# Nanobody design against a DUF35 domain-containing protein

The target is a DUF35 domain-containing protein from Candidatus Marsarchaeota.

Target sequence: MDSQFHSQLKTKKSFLEGLKRGEILFSQCEKCSQKYLPPREICKVCGSKSLALKPVDLSHAKVVACTFIQVPPERYSNEEGYGIAVVEFKDNLRLLGRLNTALKDPIKIVGLNVKVVVEKSKPDFWFEL

Starting nanobody, numbered sequentially rather than by an antibody scheme: QVQLQESGGGLVQAGGSLRLTCALSERDFSIKLLGWFRQPPGKEREFVASLIPIVGLTHYTDSVKGRFTISRDNAENTLYLQMNSLKTEDTAVYYCAASTLLLGDEPEWWDYWGQGTQVTVSS

In silico complex, binder last:
């Protein structure tokens, strides 16, 4: 019981600490080299619990999918109808996150480079065109 | 801090239906995921379904696809799980959950949890 729940918090805690440093962390299995974004504590391929946390190279970020389905109750007015994107980094690492852009046409957006914004104080992240 | 409260659990016969409700105590726009988990007897808590409120996208574990539907009532600040064609294997304590990150279906990524509601499916 206790070790299971403490294990749950360890990876998330490290990931959030990374965001406070301006980093997005992935994990890589030390036995089979499989990479995970978001990070995992246990390798899905070989079952190893030995995984290293490493920063993603944020300078190579490209949109591979996005959507702009708005469900606007009035209380979301300050969110300006943001989208959701899947962004691909080096080594085929992918991450889902909010996409902030005035352009809301997925056909024109897929394939474009994005800026990864890391908000250290909250912490949080999102993508901007 | 948002609080989550489940209701609607109970005893139901196999093949039957049940709707779980999760009331959120306040609107918290930092919440990016809403979802349901369950803990079968003697087993670990497992993912059931999630919903991304801002765009309405849903995701389901394979064993419930086509039978369960997650939905949200924007006006009532309420999350639902409609469970149809129930099987004895669906017997579990069901938990409503919320996360401030759009990250994964593993329990460790979720920030807020309800107390759970028991669902028992009899043969």
């Amino acid at each position: 019981m206790d070790s299971q729940f403490h294990s749950q918090l360890k990876t998330k805690k490290s990931f959030l600490e990374g965001l406070k440093r301006g980093e997005i962390l992935f994990s890589q299995c030390e036995k089979c080299s499989q990479k995970y974004l978001p990070p995992r504590e246990i390798c899905k391929v070989c079952g190893s619990k030995s995984l290293a946390l490493k920063p993603v190279d944020l300078s190579h970020a490209k949109v591979v999918a996005c959507t702009f389905i708005q469900v606007p109750p009035e209380r979301y007015s300050n969110e300006e109808g943001y989208g959701i994107a899947v962004v691909e980094f080096k080594d085929n690492l992918r991450l889902l996150g909010r996409l902030n852009t005035a352009l809301k046409d997925p056909i024109k957006i897929v394939g474009l480079n994005v800026k990864v914004v890391v908000e250290k104080s909250k912490p949080d992240f999102w993508f901007e065109l | 801090q948002v609080q989550l409260q489940e209701s609607g659990g109970g005893l139901v016969q196999a093949g039957g239906s049940l709707r779980l409700t999760c009331a959120l105590s306040e609107r918290d726009f930092s919440i990016k995921l809403l979802g349901w988990f369950r803990q079968p007897p003697g087993k670990e808590r497992e993912f059931v379904a999630s919903l991304i409120p801002i765009v309405g996208l849903t995701h389901y574990t394979d064993s419930v696809k086509g039978r369960f539907t997650i939905s949200r009532d924007n006006a009532e600040n309420t999350l639902y799980l409609q469970m149809n064609s129930l099987k004895t294997e669906d017997t579990a304590v069901y938990y409503c959950a919320a996360s401030t990150l759009l990250l994964g279906d593993e329990p460790e990524w979720w920030d807020y949890w309800g107390q759970g509601t028991q669902v028992t499916v009899s043969s």

All structures and outcomes here were predicted by computer, and none was measured in an assay.

## 1. W109Y

With W109Y, binding was expected to stay level with the running best, at this point the starting design. The binder's Trp109, in CDR3, had rested against Lys12 and Phe15 of a target helix and Pro38 and Pro39 of a target loop. Tyrosine gave up Phe15 but touched Thr11 and hydrogen-bonded to the Pro39 backbone. Elsewhere, the binder's Val55 lost target Ile69, and its Arg72 lost a hydrogen bond to target Tyr76. Gains and losses may have cancelled, and Trp109 stayed.

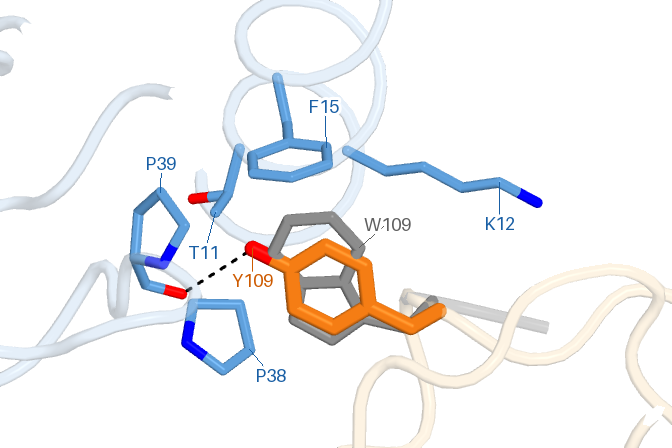
W109Y beside target Thr11, Lys12, Phe15, Pro38 and Pro39, with the old side chain gray, the new one orange and target residues blue. Throughout, dashed lines are the polar contacts of just the one model drawn; a bond that most other predictions lack is treated as absent in the text.

## 2. L103N

After L103N, the binder was predicted to bind as before. Leu103, in CDR3, had contacted target Phe15 and Pro38. Asparagine kept Pro38, traded Phe15 for Leu96 and hydrogen-bonded to the Leu96 backbone, while the binder's Ile54 gained target Ile69. A polar group that finds a partner can offset lost hydrophobic contact, which may have happened here. The change was not kept.

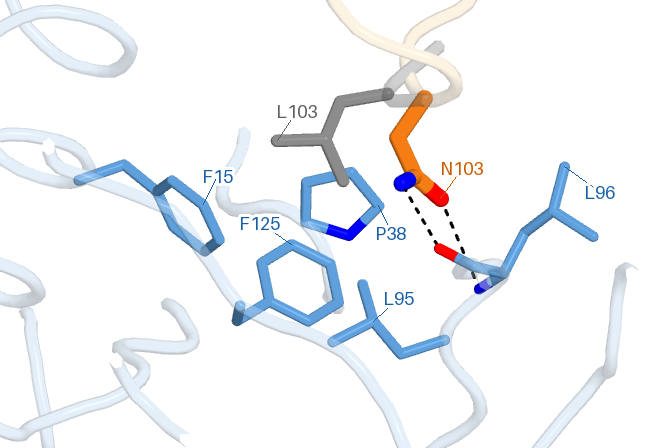
L103N among target Phe15, Pro38, Leu95, Leu96 and Phe125.

## 3. R27D+L57H+E108T+W110Y

R27D+L57H+E108T+W110Y left the nanobody an equally good binder in the prediction. In CDR1, Asp27 formed a salt bridge with target Arg75, where Arg27 had had no stable partner. In CDR2, His57 lost leucine's faint contact with target Thr67. In CDR3, Thr108 lay against target Gln8 as glutamate had, and Tyr110 only grazed target Lys12, like the tryptophan before it. The new salt bridge thus came with no net gain, and the set was dropped.

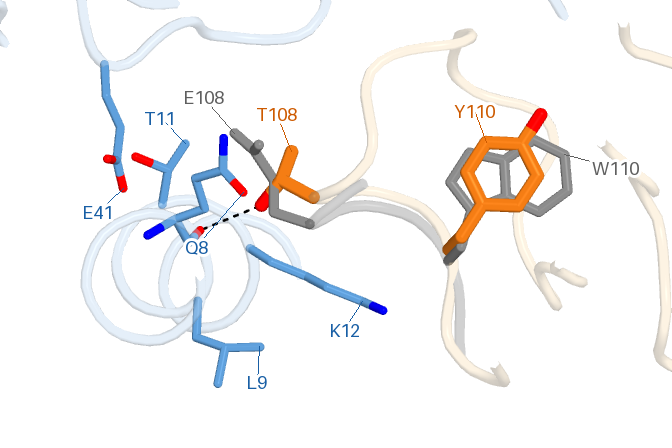
E108T and W110Y near target Gln8, Leu9, Thr11, Lys12 and Glu41.

## 4. L103F

With L103F, binding was expected to increase relative to the running best. Phenylalanine retained leucine's contacts with target Phe15 and Pro38 and also reached Leu95 and Phe125 on the target's strands. The larger ring probably filled a hydrophobic site that neither leucine nor asparagine had fully occupied. Although the binder's Glu108 lost target Gln8, this mutant became the running best.

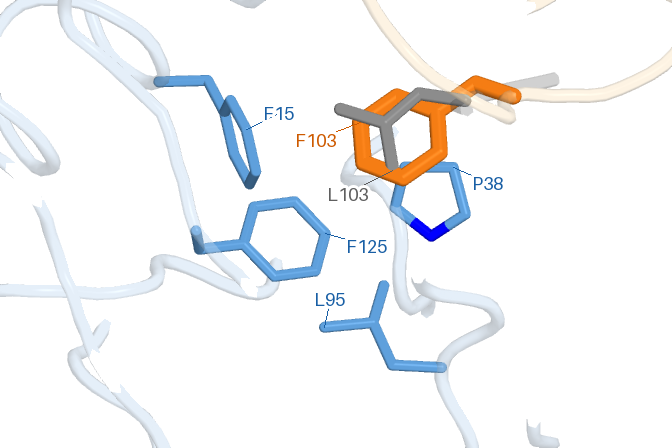
L103F with target Phe15, Pro38, Leu95 and Phe125.

## 5. F29V

After F29V, predicted binding was about the same. Phe29, in CDR1, had touched target Arg75 and Tyr76 in the starting design but had no consistent contact in the running best. Valine leaned against Arg75, though a small nonpolar group offers little to a charged side chain. Phe29 was retained.

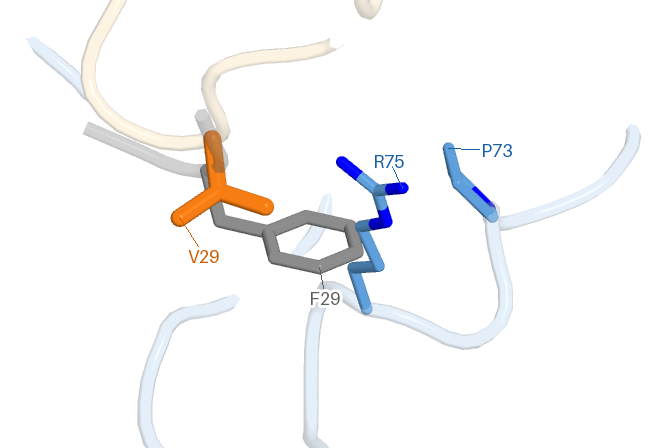
F29V next to target Pro73 and Arg75.

## 6. E106V

E106V left the nanobody a weaker predicted binder. Glu106, in CDR3, had formed a salt bridge with Arg40 in a target loop. Valine, short and uncharged, only brushed that arginine. Losing the charge pair was the likely cost, and the change was discarded.

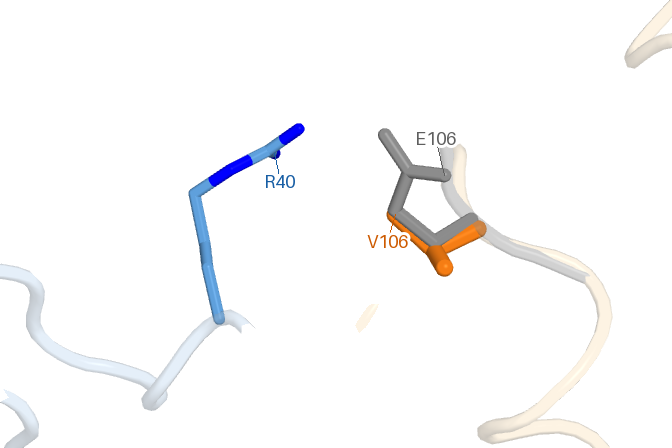
E106V opposite target Arg40.

## 7. K32D

With K32D, binding was expected to decrease relative to the running best. Lys32, in CDR1, had lain against the like-charged target Arg98 while forming a salt bridge with target Asp124. Aspartate reversed the arrangement, pairing with Arg98 but sitting close to the negative Asp124. The binder's Trp109 also lost target Thr11. Relieving one repulsion had created another, and the pairing with Asp124 appeared to be the more valuable. Lys32 stayed.

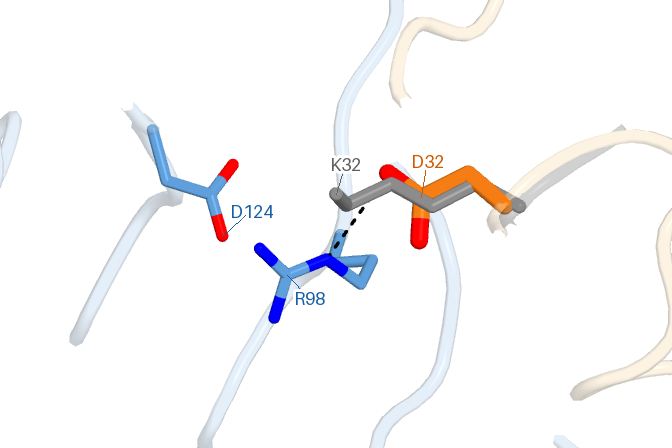
K32D with target Arg98 and Asp124.

## 8. R27L+F29I+K32W+F103R

After R27L+F29I+K32W+F103R, the binder was predicted to bind far more loosely. It could not be placed reliably on the target, so its new contacts were unknown. Arg27 and Phe29 had made little or no contact, whereas Lys32 had paired with target Asp124 and Phe103 had filled the hydrophobic site. Removing that salt bridge and putting a charge among nonpolar residues were both plausible causes, but neither was tested alone. None of the changes was kept.

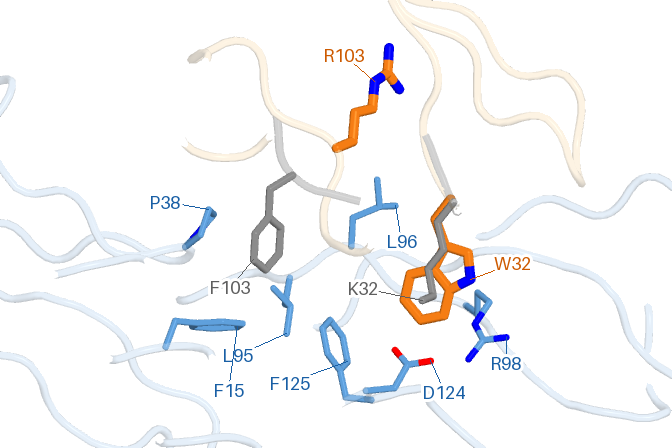
K32W and F103R, laid onto the earlier design's pose, with target Phe15, Pro38, Leu95, Arg98, Asp124 and Phe125.

## 9. V55L+L101F+E108Y+W109R

V55L+L101F+E108Y+W109R left the nanobody a much weaker binder in the prediction, again without a trustworthy binding position. Val55, in CDR2, had contacted target Ile84, while Leu101 and Glu108 in CDR3 had only skimmed the surface. Trp109 had spanned target Thr11, Lys12, Phe15, Pro38 and Pro39. Arginine there would remove the ring and bring positive charge near Lys12, although the blame could not be assigned to one change. The set was rejected.

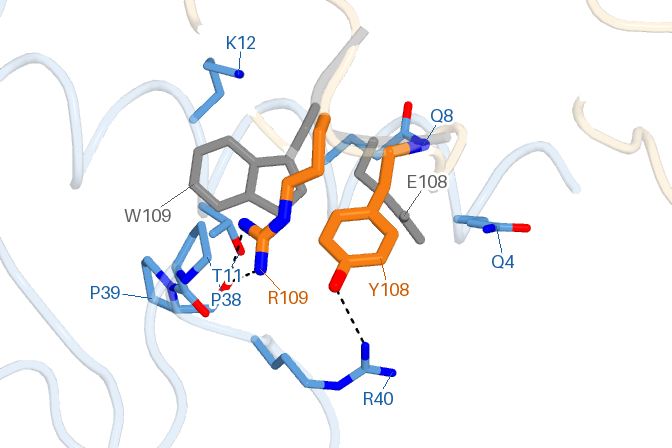
W109R and E108Y near target Gln8, Thr11, Lys12, Pro38, Pro39 and Arg40.

## 10. W109Y

With W109Y, now made alongside Phe103, binding was expected to increase relative to the running best. Tyrosine again hydrogen-bonded to the target's Pro39 backbone and touched Thr11 and Lys12, giving up tryptophan's packing against Phe15 and the prolines. This time the binder shifted on the target. Its Asp105 gained a salt bridge with target Arg40, Leu101 reached target Lys12, and Leu102 exchanged target Leu96 for Ile84.

The same change had been neutral in the first mutant, so the benefit probably came from how the whole loop settled with Phe103 present. This became the running best.

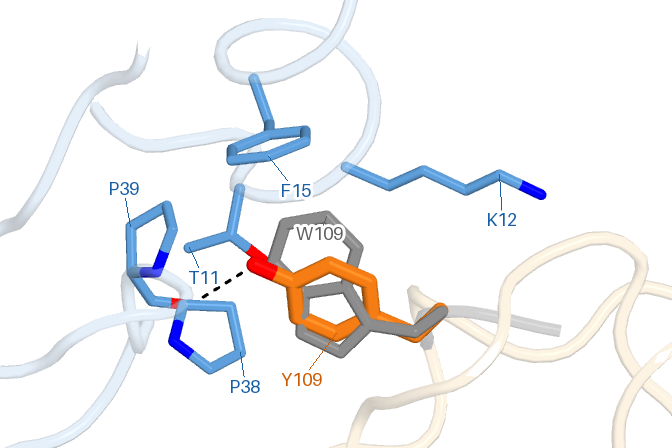
W109Y with target Thr11, Lys12, Phe15, Pro38 and Pro39.

## 11. F29D+K32R+V55I+L102F

After F29D+K32R+V55I+L102F, the binder was predicted to bind tighter. Asp29 replaced phenylalanine's contacts with target Glu74 and Arg75 by a salt bridge to Arg75. Lys32 had lacked a steady partner in the shifted arrangement, whereas Arg32 paired with target Asp124 and hydrogen-bonded to Tyr76, despite the nearby positive charges of Arg75 and Arg98.

Ile55 kept valine's contacts with target Thr67, Ile69 and Ile84. In CDR3, Phe102 added target Leu96 to leucine's Ile84 and Gly97, and the binder's Ile52 also reached Leu96. Better charge pairing and fuller coverage of the strands could both have helped, but no change was isolated. All four were carried forward.

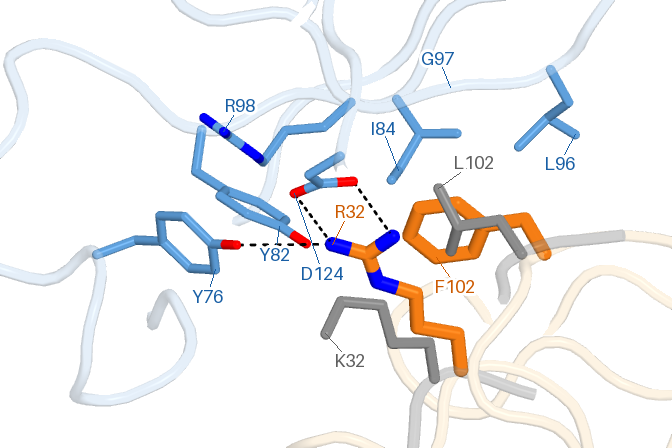
L102F and K32R with target Tyr76, Ile84, Leu96, Gly97, Arg98 and Asp124.

## 12. E106R

E106R left the nanobody a weaker binder by prediction. In the running best, Glu106 paired with target Arg40 and hydrogen-bonded to the backbone of Glu41 and Ile42. Arginine found backbone partners at Pro38 and Pro39 instead, but put a positive charge beside Arg40. The binder moved, losing the Asp29 salt bridge to target Arg75 and the Arg32 hydrogen bond to target Tyr76. Together with E106V, this suggested a need for negative charge here, and Glu106 stayed.

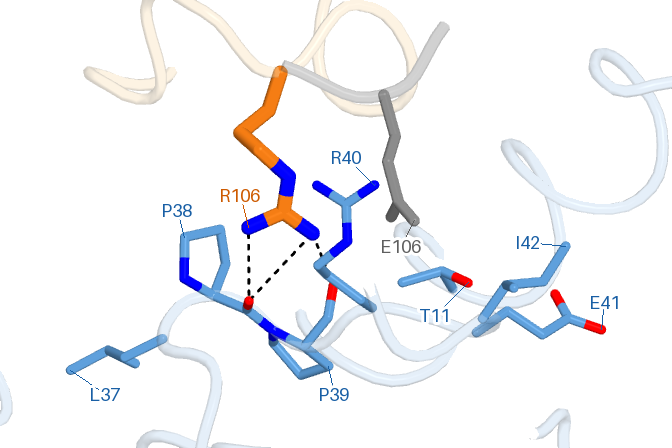
E106R beside target Pro38, Pro39, Arg40, Glu41 and Ile42.

## 13. D105E

With D105E, binding was expected to decrease relative to the running best. Asp105, in CDR3, had formed salt bridges with target Arg40 and Lys44, but glutamate held no lasting contact. The neighbouring Glu106 also lost its hydrogen bond to the target's Glu41 backbone, and the binder's Ile52 lost target Leu96. Since the charge was unchanged, the extra methylene probably misplaced the carboxylate. Asp105 was retained.

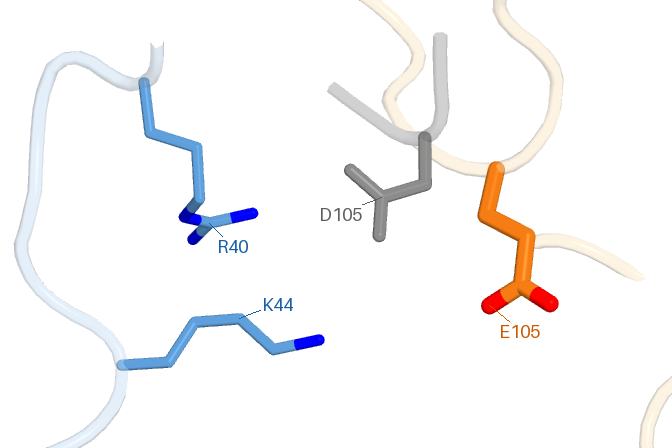
D105E with target Arg40 and Lys44.

## 14. D29S+F102L+F103L+Y109G

After D29S+F102L+F103L+Y109G, the binder was predicted to bind much more loosely, and no dependable complex emerged. Serine removed the charge that had paired with target Arg75. The leucines replaced rings that had covered the strand surface and the site around target Phe15, and glycine deleted the side chain that had bonded to the target's Pro39 backbone. Both leucines had been tolerated earlier, so the loss may have reflected Gly109 or the accumulated changes. The set was discarded.

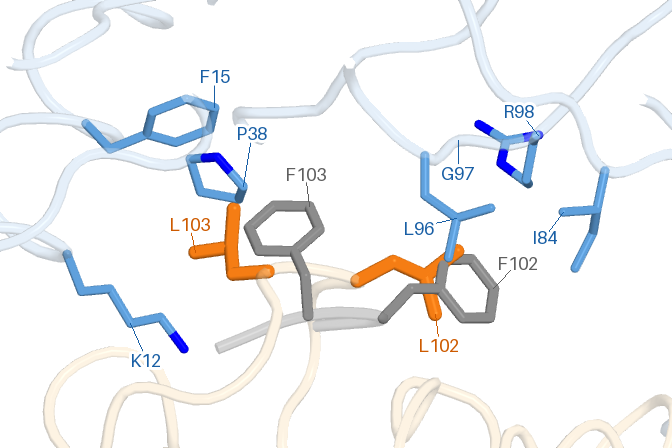
F103L and F102L with target Phe15, Pro38, Ile84, Leu96, Gly97 and Arg98.

## 15. L101Q

L101Q left the nanobody a weaker predicted binder. Leu101, in CDR3, had rested against target Lys12, whose long hydrocarbon stem can support nonpolar contact. Glutamine lost this and only grazed target Leu16, apparently gaining nothing from its amide. Leu101 stayed.

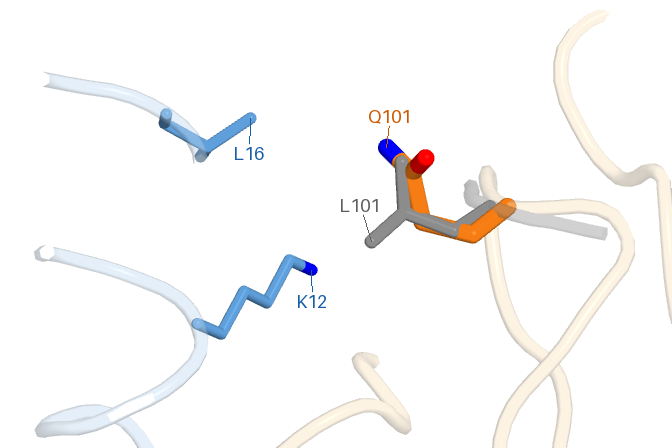
L101Q near target Lys12 and Leu16.

## The best design and what the target wants

The best design was mutant 11, which carried F29D+K32R+V55I+L102F+L103F+W109Y. It was predicted to bind far better than the starting nanobody, with a confidently modelled interface.

Final sequence: QVQLQESGGGLVQAGGSLRLTCALSERDDSIRLLGWFRQPPGKEREFVASLIPIIGLTHYTDSVKGRFTISRDNAENTLYLQMNSLKTEDTAVYYCAASTLFFGDEPEYWDYWGQGTQVTVSS

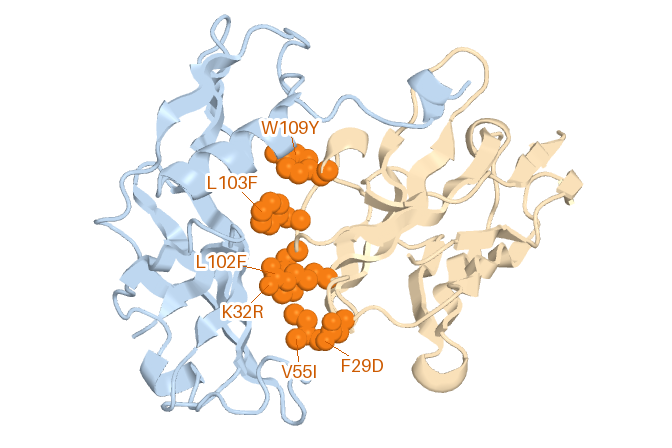
The whole final complex, with the target pale blue, the binder pale orange and the side chains that differ from the start as orange spheres.

The predictions favored an interface built largely on CDR3. Binder position 103 did best with an aromatic ring among target Phe15, Pro38, Leu95 and Phe125. Position 109 favored tyrosine, bonded to the target's Pro39 backbone, once Phe103 was present. Position 101 preferred leucine to glutamine against target Lys12, which the binder's Glu108 and Asp111 also engaged. The target's Arg40 loop called for acids of suitable length: aspartate at 105 and glutamate at 106.

Around this core, the binder's hydrophobic Ile52, Ile54, Ile55 and Phe102 covered the strand surface bearing target Ile69, Ile84 and Leu96. In CDR1, Asp29 paired with target Arg75 and Arg32 with target Asp124. The changes at 29, 32, 55 and 102 were supported only as a group.

The predictions argued against removing or reversing the charge at 106, lengthening Asp105, placing an acid at 32 or putting glutamine at 101. They also disfavored combinations that stripped the aromatic rings from 103 or 109, each of which left the nanobody without a reliable place on the target.